# Reshaping a minibinder against a Streptomyces monooxygenase family protein

Our target was an antibiotic biosynthesis monooxygenase family protein from Streptomyces. The site spanned helices, strands and loops, with several arginines alongside aromatic and aliphatic side chains.

Target sequence: MSEVRVLVHHHAEQPEEIRRAYHEVSEALAGVPGMLGNELLESVAGRPGFVVLSRWRDLPSFLAWERSDGHRPSTAALRPYRDRELTIPYAVYEVNAAY

We began with this helical, 94-residue minibinder: MATIEELIELVEEYFEKLKEYLEKDEEEYRKLLSEFDRKFRDALEDSDLSEETKEKVEEYVDYLVDSAFYLVYDKDPEYLEEKFDELIEILEAD

The two are predicted to dock like this:
């Protein structure tokens, strides 16, 4: 099965709030089945803000976590900073190829 | 000034609209969810619900909008109904 990348856009007037929230959420996500890791990306050009990029073994493992009782409380610290000016603030990709 | 009943009517209206689009068009589904977020949040802000209830409801709406309902491949209307019923329960607890 193909690995999955999930990108969620965030924005705040005070970027330190996002950095703090990201670390809190990432500590809470330790040991989630199928999660391979995640990164906080800060924009250097284009749309200002941040992207949380998570990597998943496959789409079913991401969807199982998303539906789980742990999803809402684990991500709560980042939720106030979701970029609400985007109609779709997240994207989900299957890895088609890698070098 | 929005009443609890008017807020519940908005929730039910959008639940029925979202259910209709679950199997049709991802872009339209997401546009409708964004419209719900905006309209419901405006009505909630104008309501006379307690500030505690407004905060709980806003947090739950943030959770719903951050949802991956469309990412669930089977596009489950029963799951959607469950989430909207939970929102109504929070409103009714005021």
């Amino acid at each position: 099965m193909s690995e999955v990348r999930v990108l969620v856009h965030h924005h705040a007037e005070q970027p330190e709030e996002i950095r703090r929230a990201y670390h809190e959420v990432s500590e809470a996500l330790a040991g989630v089945p199928g999660m391979l890791g995640n990164e906080l990306l800060e924009s250097v050009a284009g749309r200002p803000g941040f992207v949380v990029l998570s990597r998943w073994r496959d789409l079913p493992s991401f969807l199982a976590w998303e539906r789980s009782d742990g999803h809402r409380p684990s991500t709560a610290a980042l939720r106030p900073y979701r970029d609400r000016e985007l109609t779709i603030p997240y994207a989900v990709y299957e890895v088609n190829a890698a070098y | 000034m929005a009443t609890i009943e008017e807020l519940i009517e908005l929730v039910e209206e959008y639940f029925e609209k979202l259910k209709e689009y679950l199997e049709k068009d991802e872009e339209e589904y997401r546009k409708l969810l964004s419209e719900f977020d905006r309209k419901f949040r405006d009505a909630l802000e104008d309501s006379d619900l307690s500030e505690e209830t407004k905060e709980k409801v806003e947090e739950y709406v943030d959770y719903l909008v951050d949802s991956a309902f469309y990412l669930v491949y089977d596009k489950d209307p029963e799951y959607l109904e469950e989430k909207f019923d939970e929102l109504i329960e929070i409103l009714e607890a005021d």

All structures and binding outcomes here were computed, and none was measured in an experiment.

## 1. Position 79

The model said that arginine in place of Tyr79, on binder helix 4, greatly strengthened the interface, and it was kept. Tyrosine had rested against target Arg67, which arginine only grazed. Elsewhere, packing increased while a hydrogen bond and a salt bridge disappeared, so the contacts offered no clear explanation.

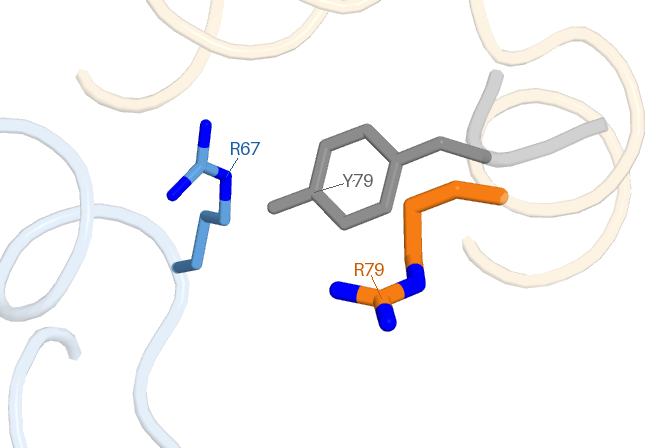
Arginine in place of binder Tyr79 beside target Arg67, with the old side chain gray, the new one orange and the target blue. Here and below, any dashes link polar atoms that lie close in one sampled model; a bond that most other predictions lack is treated as absent in the text.

## 2. Position 11

Alanine in place of Val11, on binder helix 1, was predicted to make binding weaker. Neither residue consistently touched the target, so the smaller side chain may have loosened the binder's own packing.

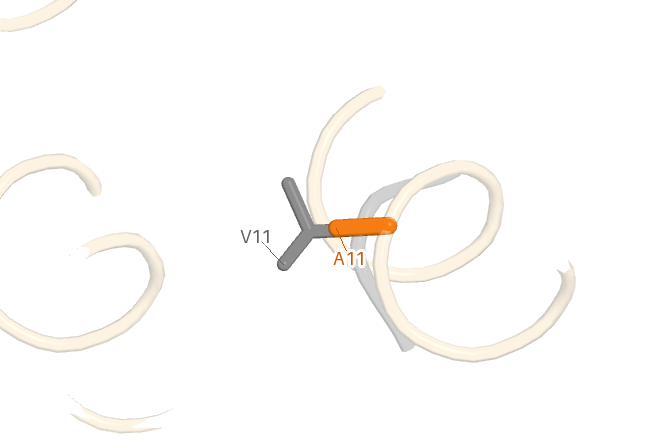
Alanine in place of binder Val11, with no target residue near enough to draw.

## 3. Position 65

Per the model, threonine in place of Val65, on binder helix 3, probably lowered affinity. Both lay against target Arg82, and threonine added a hydrogen bond to it. Perhaps that bond did not repay the cost of taking a hydroxyl out of water.

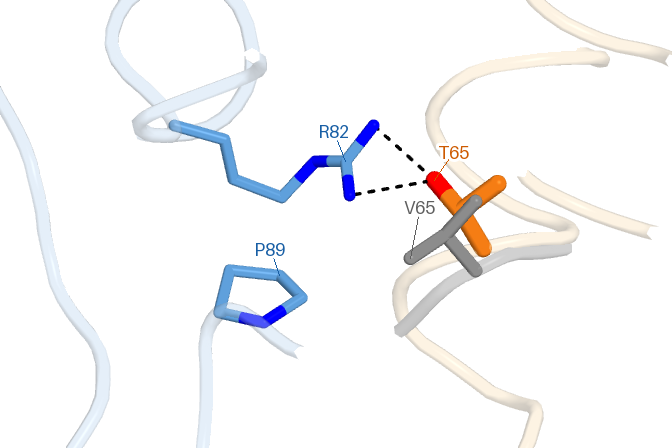
Threonine in place of binder Val65, with target Arg82 and Pro89.

## 4. Positions 37 and 62

Serine in place of binder Asp37 and asparagine in place of Asp62 left the best design so far a much better predicted binder. From helices 2 and 3, both aspartates had formed salt bridges to target Arg82, and Asp62 also to target Arg84. The variant could not be placed reliably, suggesting that these arginines needed some negative charge nearby.

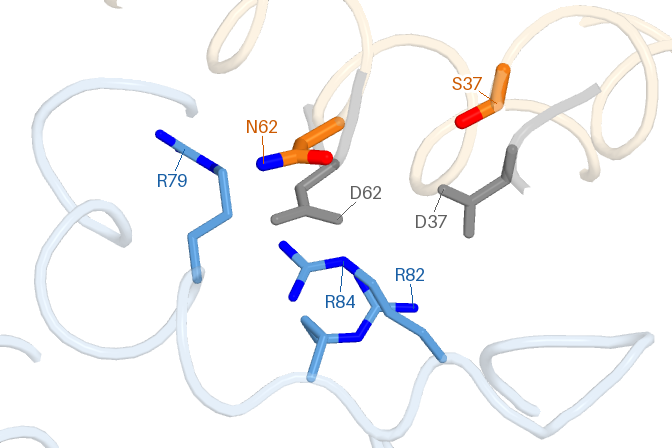
Serine and asparagine in place of binder Asp37 and Asp62, with target Arg79, Arg82 and Arg84.

## 5. Position 70

In the variant with phenylalanine in place of Tyr70, on binder helix 3, modelled binding was weaker. The ring stayed against target Glu66 but lost a backbone hydrogen bond with it, along with its packing against target Arg67. The hydroxyl may have helped seat the ring.

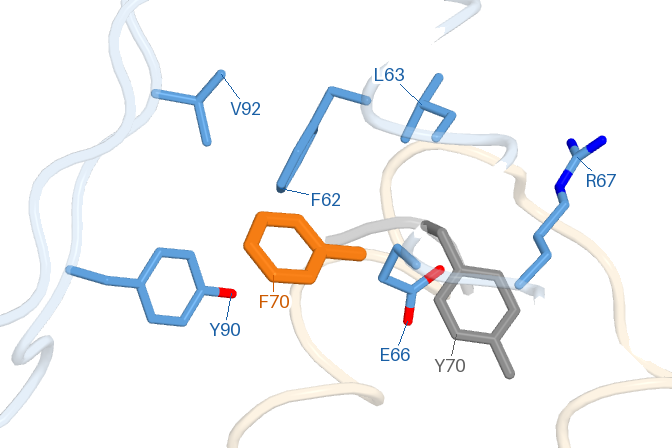
Phenylalanine in place of binder Tyr70, with target residues including Glu66 and Arg67.

## 6. Positions 37 and 74

With serine in place of Asp37 and threonine in place of Asp74, on helices 2 and 3, the binder was predicted to underperform the best design so far. Salt bridges to target Arg82 and Arg67, respectively, vanished, and neither neutral side chain found a lasting contact. Either loss could have been responsible.

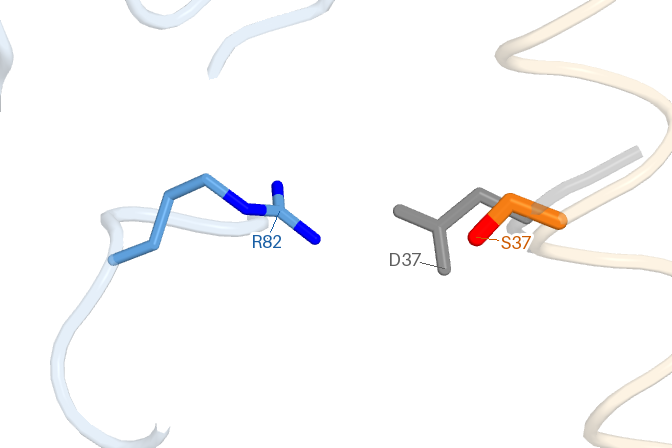
Serine in place of binder Asp37, with target Arg82.

## 7. Positions 59 and 66

The model said that aspartate in place of Glu59 and glutamate in place of Asp66, on binder helix 3, strengthened the interface. Both were carried forward. The shortened acid still paired with target Arg72 and Arg79, while the lengthened one kept its bridge to target Arg79 and hydrogen-bonded to target Thr75. Charge was unchanged, so the pair's reach probably mattered.

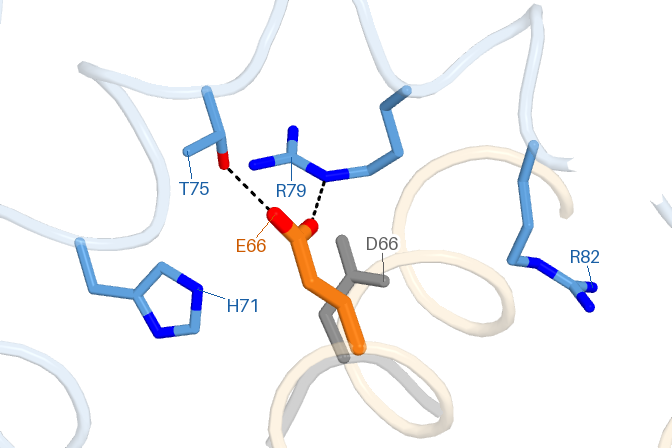
Glutamate in place of binder Asp66, with target His71, Thr75, Arg79 and Arg82.

## 8. Position 68

Phenylalanine in place of Ala68, on binder helix 3, made binding weaker in the prediction. Alanine had only brushed target Tyr90, whereas the ring pressed against it. That added contact did not explain the decline, though the bulk may have crowded its neighbours.

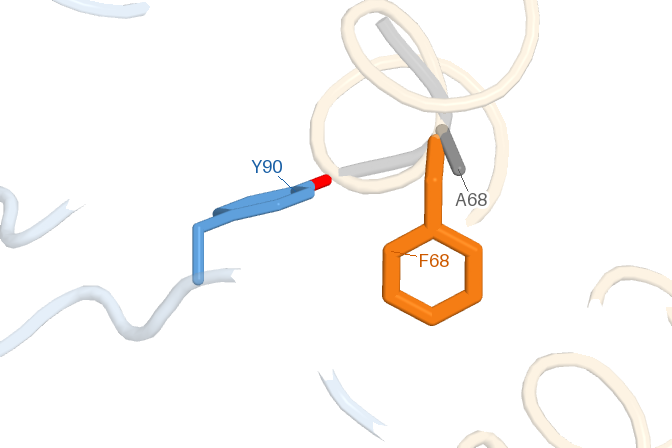
Phenylalanine in place of binder Ala68, with target Tyr90.

## 9. Position 69

Per the model, tryptophan in place of Phe69, on binder helix 3, probably left affinity about the same, and it was not kept. Phenylalanine had contacted target Leu59, Phe62, Leu63, Glu66, Tyr90 and Val92. Tryptophan lay against target Ile88 and Tyr90, apparently an equally acceptable seat for an aromatic ring.

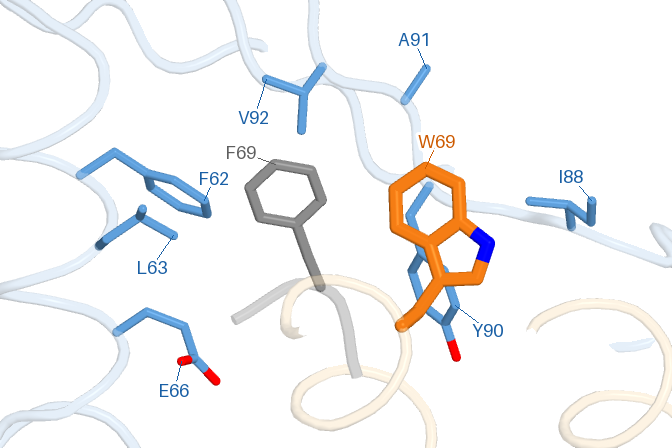
Tryptophan in place of binder Phe69, with target residues including Ile88 and Tyr90.

## 10. Position 34

Tyrosine in place of Ser34, on binder helix 2, roughly matched the best design so far in predicted binding, so serine stayed. A glancing contact with target Thr87 became fuller packing, but binder Tyr73 left target Leu59, possibly offsetting it.

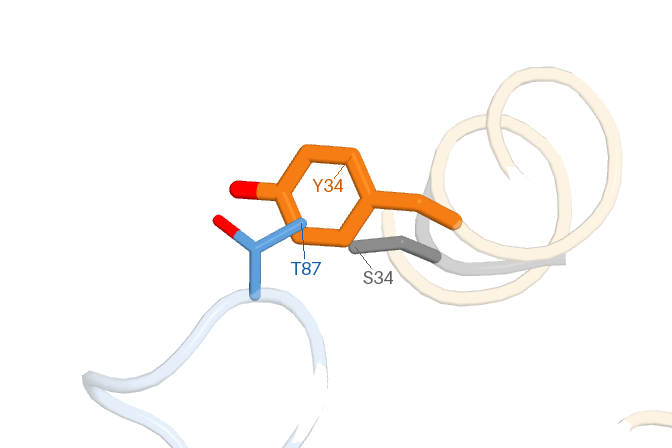
Tyrosine in place of binder Ser34, with target Thr87.

## 11. Positions 69 and 86

In the variant with leucine in place of binder Phe69 and lysine in place of Glu86, computed binding was far weaker. Leucine traded the ring's broad contacts for target Ile88 and Tyr90, while lysine, on helix 4, lost the salt bridge to target Arg72. Tryptophan had made a similar trade harmlessly, which cast suspicion on the charge reversal, although losing the ring could also have mattered.

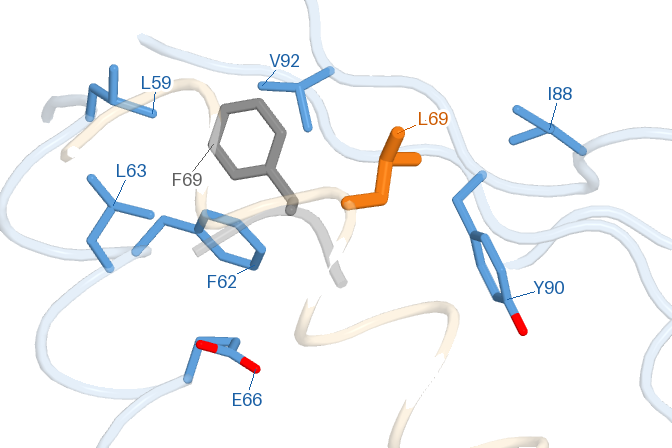
Leucine in place of binder Phe69, with target residues including Phe62, Ile88 and Tyr90.

## 12. Position 59

With arginine in place of Asp59, on helix 3, the binder was expected to fall behind the best design so far. Salt bridges to target Arg72 and Arg79 gave way to a faint touch on the latter. Both acids had paired with these arginines, whereas a positive charge was presumably repelled.

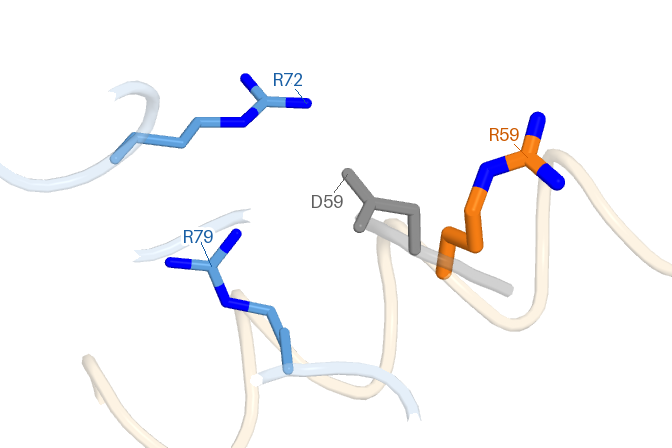
Arginine in place of binder Asp59, with target Arg72 and Arg79.

## 13. Positions 70 and 73

The model said that arginine in place of Tyr70 and glutamate in place of Tyr73, on binder helix 3, greatly weakened the interface. The first ring had covered target Glu66 and Arg67, and the second target Leu59 and Leu63. No dependable arrangement emerged, perhaps because charged side chains suited this partly greasy surface poorly.

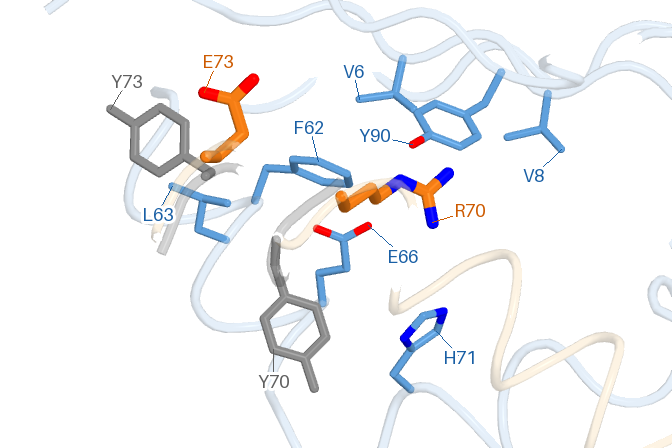
Arginine and glutamate in place of binder Tyr70 and Tyr73, overlaid on the earlier pose near target Phe62, Leu63 and Glu66.

## 14. Positions 68 and 79

Phenylalanine in place of binder Ala68 and tyrosine in place of binder Arg79 were predicted to make binding much weaker. Phenylalanine gained packing and a backbone hydrogen bond with target Tyr90, while tyrosine lost arginine's slight contact with target Arg67. Those contacts explained little, but each incoming residue had already fared worse in a separate comparison.

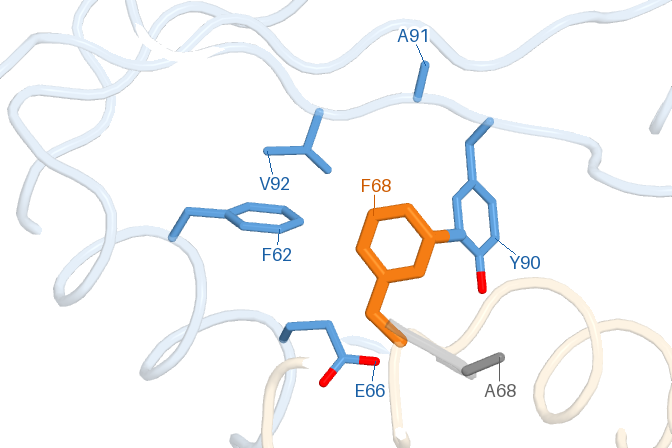
Phenylalanine in place of binder Ala68, with target residues including Phe62 and Tyr90.

## 15. Positions 69 and 90

Per the model, tyrosines in place of binder Phe69 and Ile90 probably boosted affinity, and both were kept. Binder Tyr69 gave up contacts with the target's helix, settled against target Ile88 and Tyr90, and hydrogen-bonded to the latter's backbone. On helix 4, where isoleucine had made no lasting contact, binder Tyr90 hydrogen-bonded to target Arg72. Either replacement might have supplied the gain.

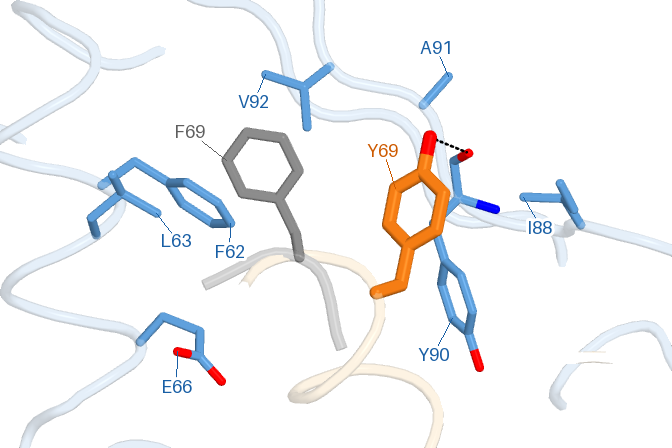
Tyrosine in place of binder Phe69, with target residues including Ile88 and Tyr90.

## 16. Position 62

Leucine in place of Asp62, on binder helix 3, outperformed the best design so far in predicted binding and was carried forward. It gave up salt bridges to target Arg82 and Arg84 but nestled against both, still touched target Arg79, and made a backbone hydrogen bond with target Arg82. Meanwhile, binder Asp37 and Glu58 paired with target Arg84. Arginine has a hydrocarbon stem, so leucine plausibly supplied packing while nearby acids balanced the charge.

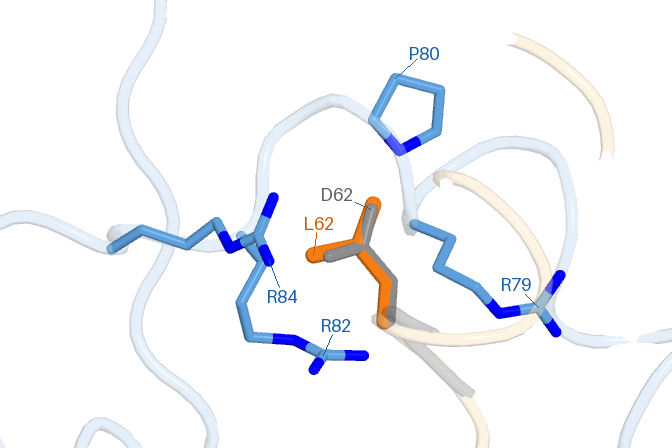
Leucine in place of binder Asp62, with target Arg79, Pro80, Arg82 and Arg84.

## 17. Positions 60 and 69

In the variant with phenylalanines in place of Tyr60 and Tyr69, on binder helix 3, modelled binding was about as strong as before, and the tyrosines stayed. The first ring still met target Arg72, and the second target Ile88 and Tyr90, suggesting that the hydroxyls added little here.

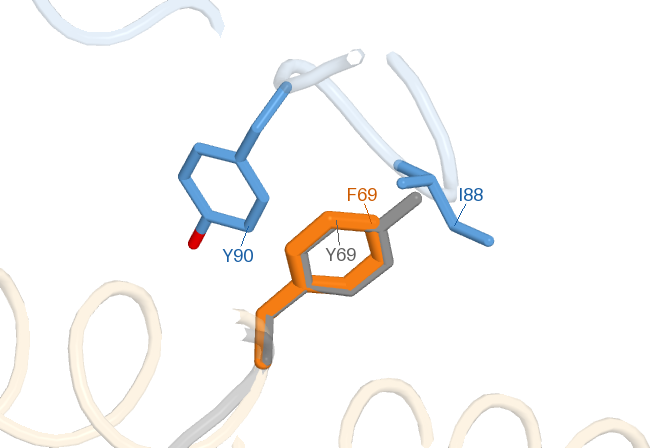
Phenylalanine in place of binder Tyr69, with target Ile88 and Tyr90.

## 18. Position 38

With lysine in place of Arg38, on helix 2, the binder appeared in the model to match the best design so far, and arginine remained. It had held no consistent contact, and lysine merely skimmed target Thr87, as befitted a conservative replacement at the rim.

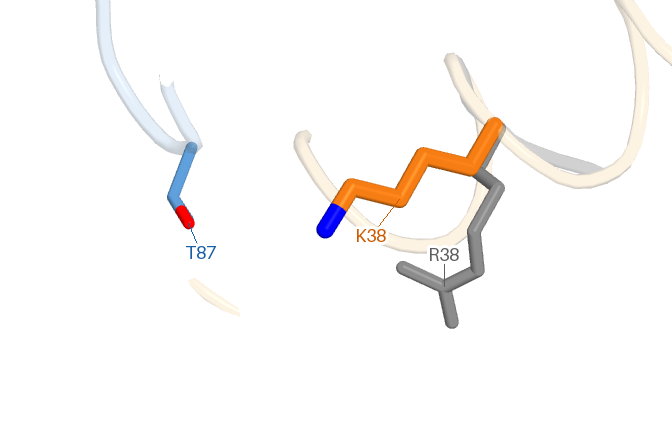
Lysine in place of binder Arg38, with target Thr87.

## 19. Positions 66 and 74

The model said that isoleucine in place of Glu66 and phenylalanine in place of Asp74, on binder helix 3, sharply weakened the interface. The acids had bridged to target Arg82 and Arg67, respectively, and the variant found no convincing placement. Its nonpolar side chains probably left those charges without partners.

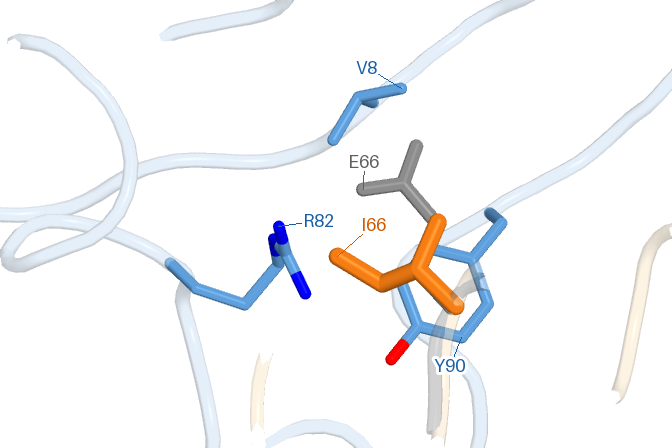
Isoleucine in place of binder Glu66, overlaid on the earlier pose near target Val8, Arg82 and Tyr90.

## What this target wanted from a binder

Variant 16 was the best overall, predicted to bind far better than the start. Its replacements were Asp59, Leu62, Glu66, Tyr69, Arg79 and Tyr90.

Final sequence: MATIEELIELVEEYFEKLKEYLEKDEEEYRKLLSEFDRKFRDALEDSDLSEETKEKVEDYVLYLVESAYYLVYDKDPERLEEKFDELIEYLEAD

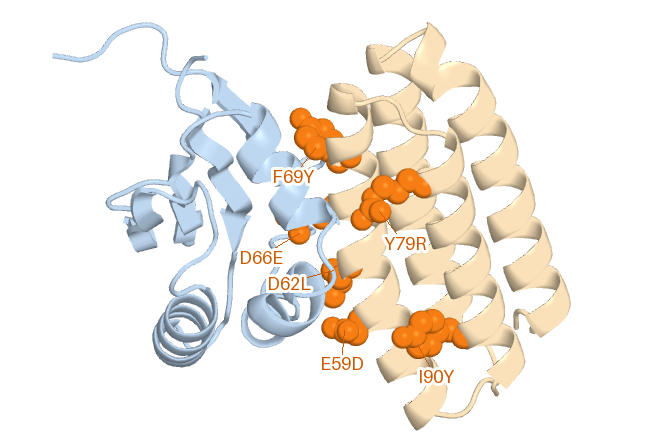
The final complex, with the target pale blue, the binder pale orange and side chains that differ from the start as orange spheres.

The predictions favored an interface carried by binder helix 3, with support from helices 2 and 4. Acids at binder positions 37, 58, 59, 66, 74 and 86 faced the target's arginines, while leucine at 62 and rings at 60 and 63 lay against them. Aromatics at binder positions 69, 70 and 73 covered the patch around target Phe62, Leu63, Ile88, Tyr90 and Val92. Binder Tyr90 offered a hydrogen bond, and arginine was preferred to tyrosine at binder position 79 for unclear reasons.

On the binder, the predictions argued against reversing the interface acids or removing them in pairs, replacing the rings at 70 and 73 with charges, and dropping the hydroxyl at 70. They also disfavored alanine at 11, threonine at 65 and phenylalanine at 68, even though the last two added contacts.